Researcher: What surface does the binder cover on this addiction module antitoxin from the Cyanobacteriota/Melainabacteria group? The target sequence, possibly one domain of the protein, is: MGFYKLEIKKSVFKDLKHIDKHLVKQILLKIEDLKENPRGNQSQKLHGTECSHRLRVGDYRIIYQIDDDCNLITVYGIGHRREVYRKFP

The starting 87-residue minibinder is: EDIFDILFEFLIYFLGNDKDKVEVFLKLLKRIKKHGNTNKDLDKFVKIAEKFKKKSEKSDDDDVEANFLQKLFQAFSKIRKSFLKNQ

Predicted structure:
Amino acid sequence: MGFYKLEIKKSVFKDLKHIDKHLVKQILLKIEDLKENPRGNQSQKLHGTECSHRLRVGDYRIIYQIDDDCNLITVYGIGHRREVYRKFP
Amino acid sequence: EDIFDILFEFLIYFLGNDKDKVEVFLKLLKRIKKHGNTNKDLDKFVKIAEKFKKKSEKSDDDDVEANFLQKLFQAFSKIRKSFLKNQ
Repeated sequence: MGFYKLEIKKSVFKDLKHIDKHLVKQILLKIEDLKENPRGNQSQKLHGTECSHRLRVGDYRIIYQIDDDCNLITVYGIGHRREVYRKFP
Repeated sequence: EDIFDILFEFLIYFLGNDKDKVEVFLKLLKRIKKHGNTNKDLDKFVKIAEKFKKKSEKSDDDDVEANFLQKLFQAFSKIRKSFLKNQ
């Protein structure tokens, strides 16, 4: 079984405070599911990177990296789809 | 009785700005622990919440709360995996 370790940056929880609580629940459950399936149908690899990915939940995007050598997923931030490209190149 | 769902809803509750949220959470955890048979996972949540309460009395720094939420979710994530395997 390919279970990944999950690391979530503190800034993610600051981002979550500004998001509708119903979406927050969905976001956290989807982040948790990355441990079993980091490259699912709702995941998209970010252009110009080999390890950065974007997970879509409603109008929000969750930015994370996959390190297969360390079996580690690191979640860096959450942004609205209109703003995520300004925060993460 | 599914304490996993209760704890997850309180994690969501902590993202709000209720002044007494830490005290409410601690009272709930202690009540569940008093009536539950499996309490080692709850000990982690109590310790995390008590540590946050002490730090928050000295500072309203957003980093203190973010660190608390980070640790709480990491503990929740470990419990969720265990519950899914046992169901």

Modeller: It covers a mostly helical face, where a hydrophobic patch including Ile8, Phe13 and Leu28 is bordered by lysines and Glu32. Binder helices 1 and 4 lie across it. All structures and binding effects here are computed, not measured.

Researcher: The first trial is F73I. Binder Phe73, in helix 4, rests against target Ile8, Phe13 and Leu28. What happens?

Modeller: It brings a large predicted loss, and no reliable pose emerges. Isoleucine is hydrophobic but probably too short to fill the ring's space.

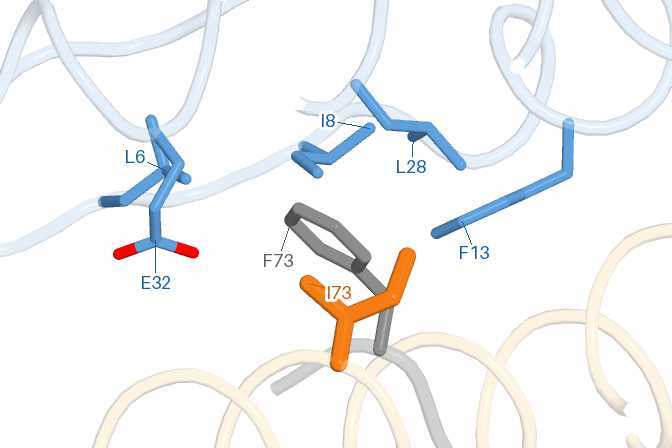
F73I beside target Leu6, Ile8, Phe13, Leu28 and Glu32, with the old side chain gray, the new one orange and target residues blue. These views use one predicted model apiece and draw its polar contacts as dashes; the discussion ignores those that don't recur across predictions.

Researcher: And A66G, where the binder's helix 4 alanine meets target Lys10 and Lys14?

Modeller: That is computed to be unfavorable, leaving the pose uncertain. Glycine removes a packing methyl and may loosen the helix.

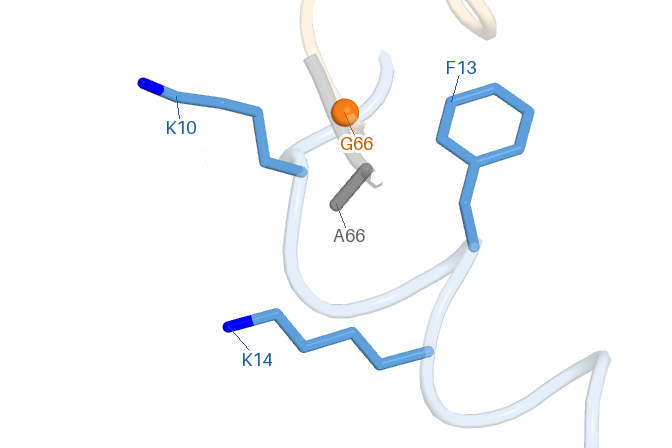
A66G with target Lys10, Phe13 and Lys14.

Researcher: What about I12D? Binder Ile12, in helix 1, touches target Lys21, Val24 and Lys25.

Modeller: Predicted binding is essentially unchanged, so the baseline stays. The aspartate makes no lasting contact, while binder Asp5 replaces Glu9 in pairing with target Lys25. A negative charge near lysines may offset the lost packing.

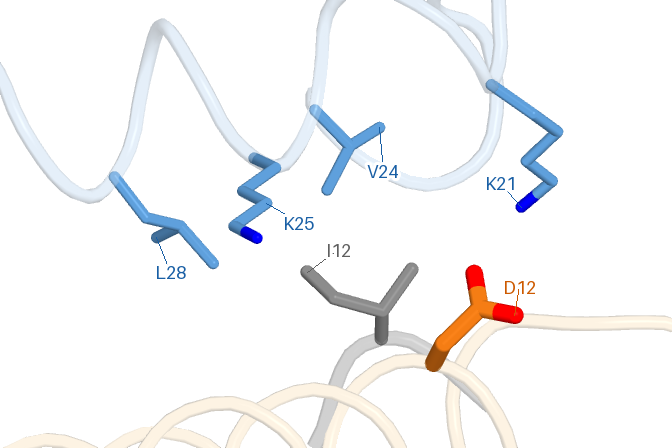
I12D with target Lys21, Val24, Lys25 and Leu28.

Researcher: How does F73E fare, replacing the binder's ring against target Ile8, Phe13 and Leu28?

Modeller: It is computed to be strongly unfavorable, with no dependable pose. Burying a charge there is probably costly, and since isoleucine also fares badly, shape seems to matter too.

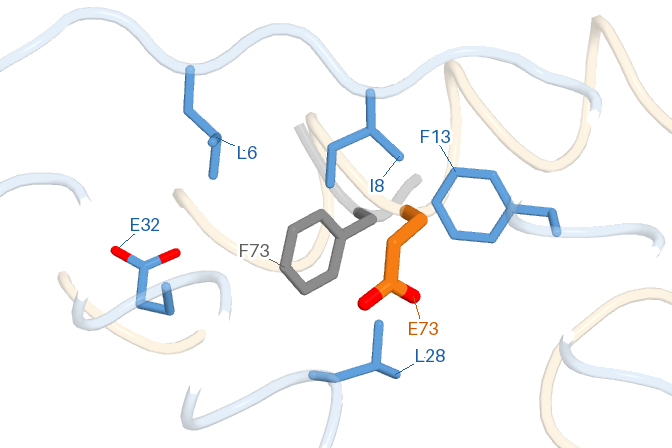
F73E, laid onto the earlier design's pose, with target Leu6, Ile8, Phe13, Leu28 and Glu32.

Researcher: Binder Asp63, in helix 4, forms a salt bridge with target Lys14. What does D63Y do?

Modeller: The predicted loss is large, and the binder cannot be placed with confidence. Tyrosine gives up the charge pair, but without a pose the cause remains open.

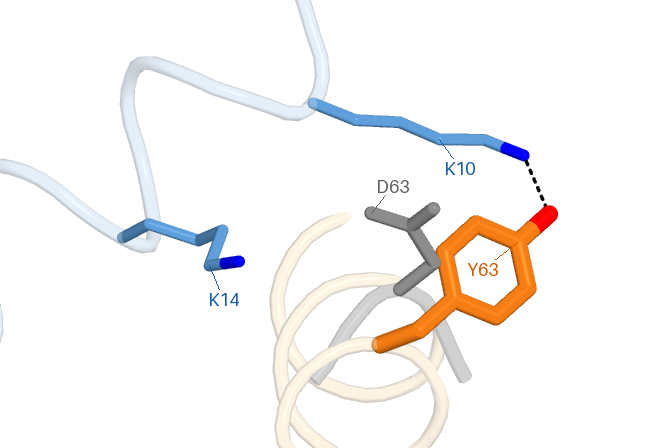
D63Y with target Lys10 and Lys14.

Researcher: What of S56A, in binder helix 3, where the serine has no consistent target contact?

Modeller: It gives a predicted gain and becomes the baseline. Alanine makes no steady contact either, but favors helices and may stabilize the fold. Binder Asp62 and Leu15 now engage target Lys17, and Asp5 takes over from Glu9 at target Lys25.

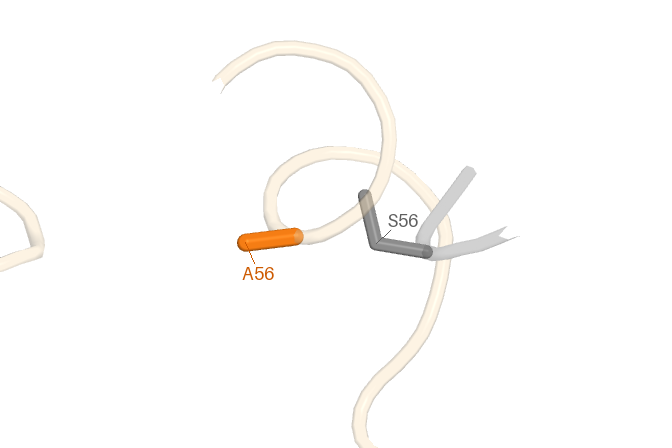
S56A, with no target residue close enough to draw.

Researcher: Then D62E, at the binder's helix 4 salt bridge to target Lys17?

Modeller: It is computed to be neutral and is not kept. The longer glutamate lies against target Lys14 instead. Perhaps either acid suits this lysine-rich edge.

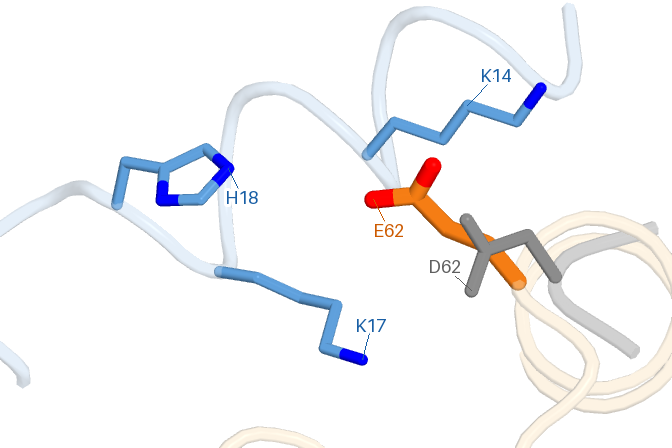
D62E with target Lys14, Lys17 and His18.

Researcher: Binder Asp5, in helix 1, pairs with target Lys25. How does D5S compare?

Modeller: The result is a predicted loss. Serine holds no contact, though binder Glu9 picks up Lys25. Binder Leu15 and Arg80 also lose packing on target Lys17 and Leu29, respectively, so the missing charge may be only part of the cost.

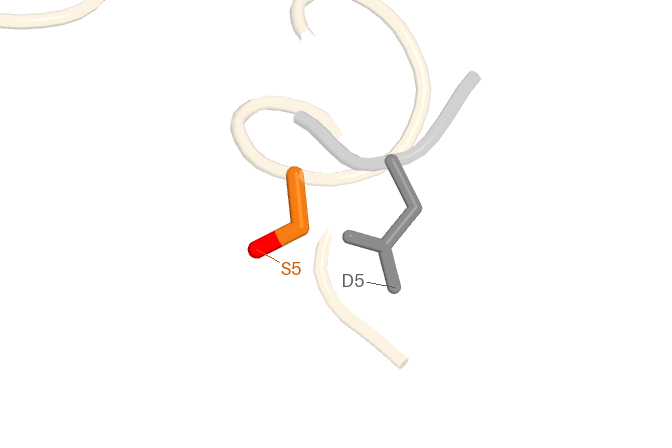
D5S, with the old binder laid onto the new pose and no target residue close enough to draw.

Researcher: And L11M? Binder Leu11, in helix 1, only grazes target Leu28.

Modeller: The substitution is computed to be unfavorable. Methionine finds no stable contact, and binder Asp5, Leu15 and Arg80 each lose one. Leucine's more rigid shape may hold helix 1 in place better.

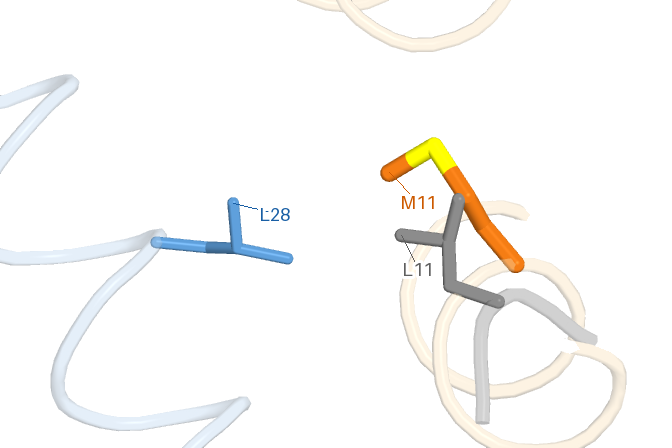
L11M with target Leu28.

Researcher: What follows from L15D, where the binder's helix 1 leucine sits against target Leu16 and Lys17?

Modeller: A large predicted loss. Aspartate keeps neither contact, and new contacts from binder Ile12 and Tyr13 to target Lys21 do not compensate. This spot appears to need nonpolar packing despite the neighboring lysine.

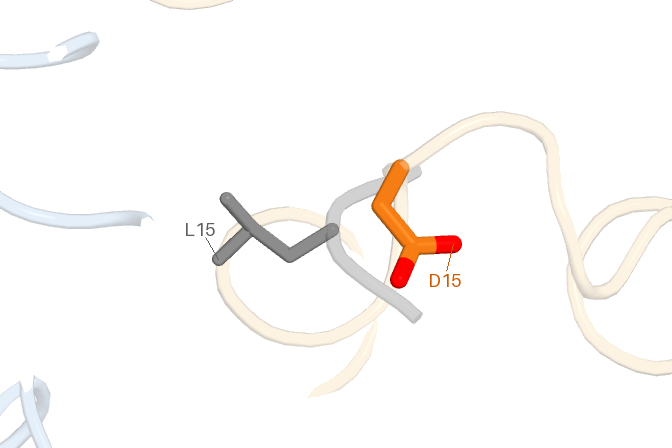
L15D, with the old binder laid onto the new pose and no target residue close enough to draw.

Researcher: Binder Leu69, in helix 4, leans on target Phe13. What about L69S?

Modeller: It is computed to be unfavorable. Serine still touches Phe13, but being small and polar it probably covers the ring poorly. Binder Leu15 also loses its grip on target Leu16 and Lys17.

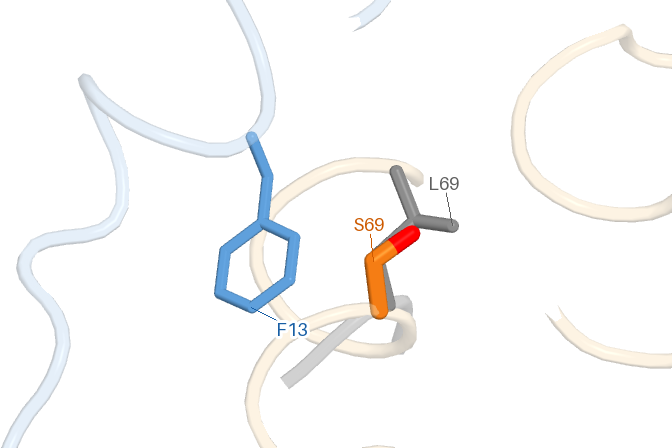
L69S with target Phe13.

Researcher: How about F8L? Binder Phe8, in helix 1, contacts target Lys25, Leu28 and Leu29.

Modeller: This is computed to be favorable and joins S56A in the baseline. Leucine keeps all three contacts, binder Leu11 now packs against target Leu28, and binder Ile12 reaches target Lys25, whose salt bridge passes from Asp5 to Glu9. The smaller side chain may let the helix settle closer.

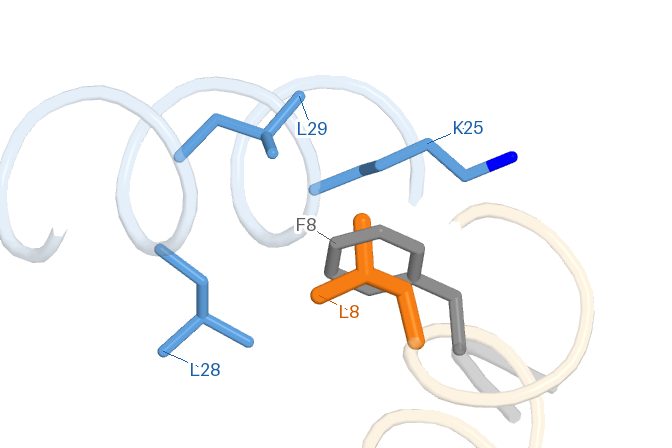
F8L with target Lys25, Leu28 and Leu29.

Researcher: And I12V, with binder Ile12 now against target Lys21 and Lys25?

Modeller: No real change is predicted, and isoleucine stays. Valine touches target Val24 and Lys25. Since aspartate is tolerated too, this position seems undemanding.

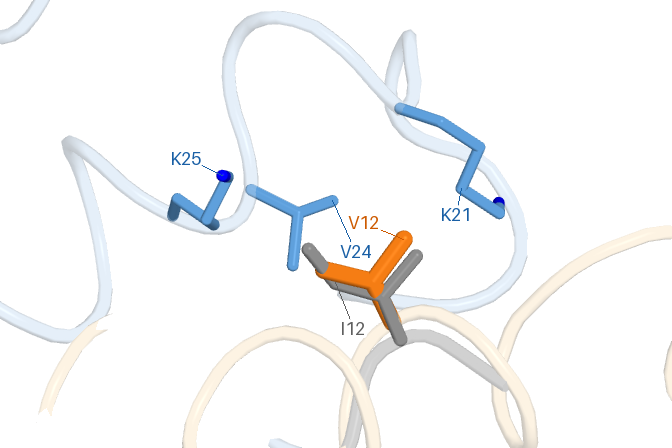
I12V with target Lys21, Val24 and Lys25.

Researcher: Binder Lys81, in helix 4, currently packs against target Glu32 and forms a salt bridge with it. What does K81T do?

Modeller: It yields a predicted gain and enters the baseline. Threonine hydrogen-bonds to target Glu32 and Lys35 and touches target Phe3, as binder Leu84 and Lys85 now do too. A short polar side chain probably lets this end of the helix nestle in.

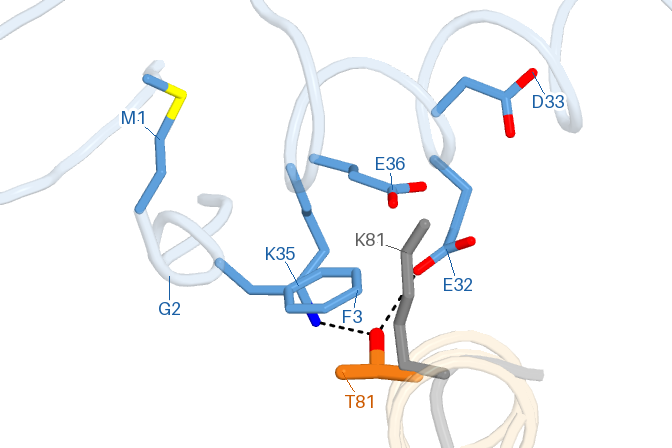
K81T with target Met1, Gly2, Phe3, Glu32, Asp33, Lys35 and Glu36.

Researcher: What about D63W, replacing the binder aspartate paired with target Lys14?

Modeller: It is computed to make little difference and is not adopted. Tryptophan lies along target Lys10 and Lys14, and binder Asn67 hydrogen-bonds to Lys10, perhaps making up for the salt bridge. The contacts do not explain why tyrosine fares so much worse, though that trial uses an earlier baseline.

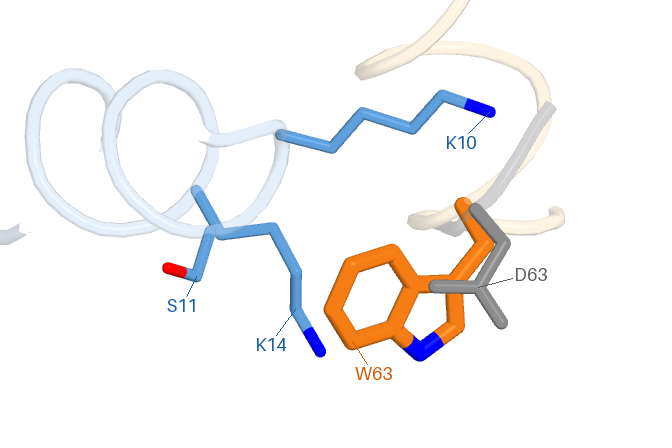
D63W with target Lys10, Ser11 and Lys14.

Researcher: And K33M, in binder helix 2, where the lysine has no regular target contact?

Modeller: Predicted binding stays level, so lysine remains. Methionine makes no steady contact either, as expected away from the interface.

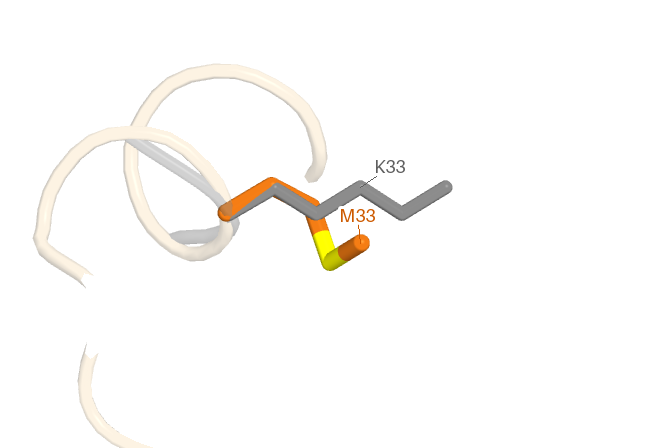
K33M, with no target residue close enough to draw.

Researcher: Which design is best overall?

Modeller: F8L/S56A/K81T, with a large predicted gain over the start and a confidently modelled interface. Its sequence is: EDIFDILLEFLIYFLGNDKDKVEVFLKLLKRIKKHGNTNKDLDKFVKIAEKFKKKAEKSDDDDVEANFLQKLFQAFSKIRTSFLKNQ

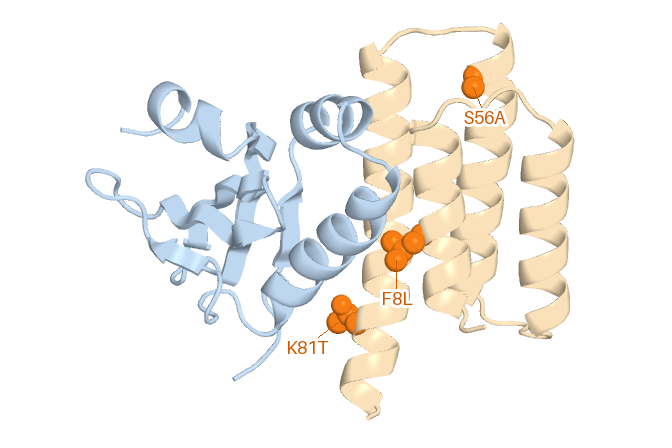
The whole final complex, with the target pale blue, the binder pale orange and side chains that differ from the start as orange spheres.

Researcher: So what does this target want from a binder?

Modeller: The predictions favor a hydrophobic center, with binder Phe73 against target Ile8, Phe13 and Leu28, supported by leucines at binder positions 8, 11, 15 and 69 and a small alanine at 66. They also favor alanine at 56, away from the interface, and threonine at 81, bonding to target Glu32 and Lys35.

Around the rim, binder acids pair with target Lys14, Lys17 and Lys25, although individual pairs can shift. The modelled interface also has binder Gln70 bonding to the backbone of target Ile8, and binder Arg80 pairing with target Glu32 and Asp33, though neither position is varied. Binder positions 12, 33 and 62 tolerate the substitutions tried.

The predictions argue against shrinking or charging binder Phe73, putting polar residues at 15 or 69, and using glycine at 66, methionine at 11, serine at 5 or tyrosine at 63.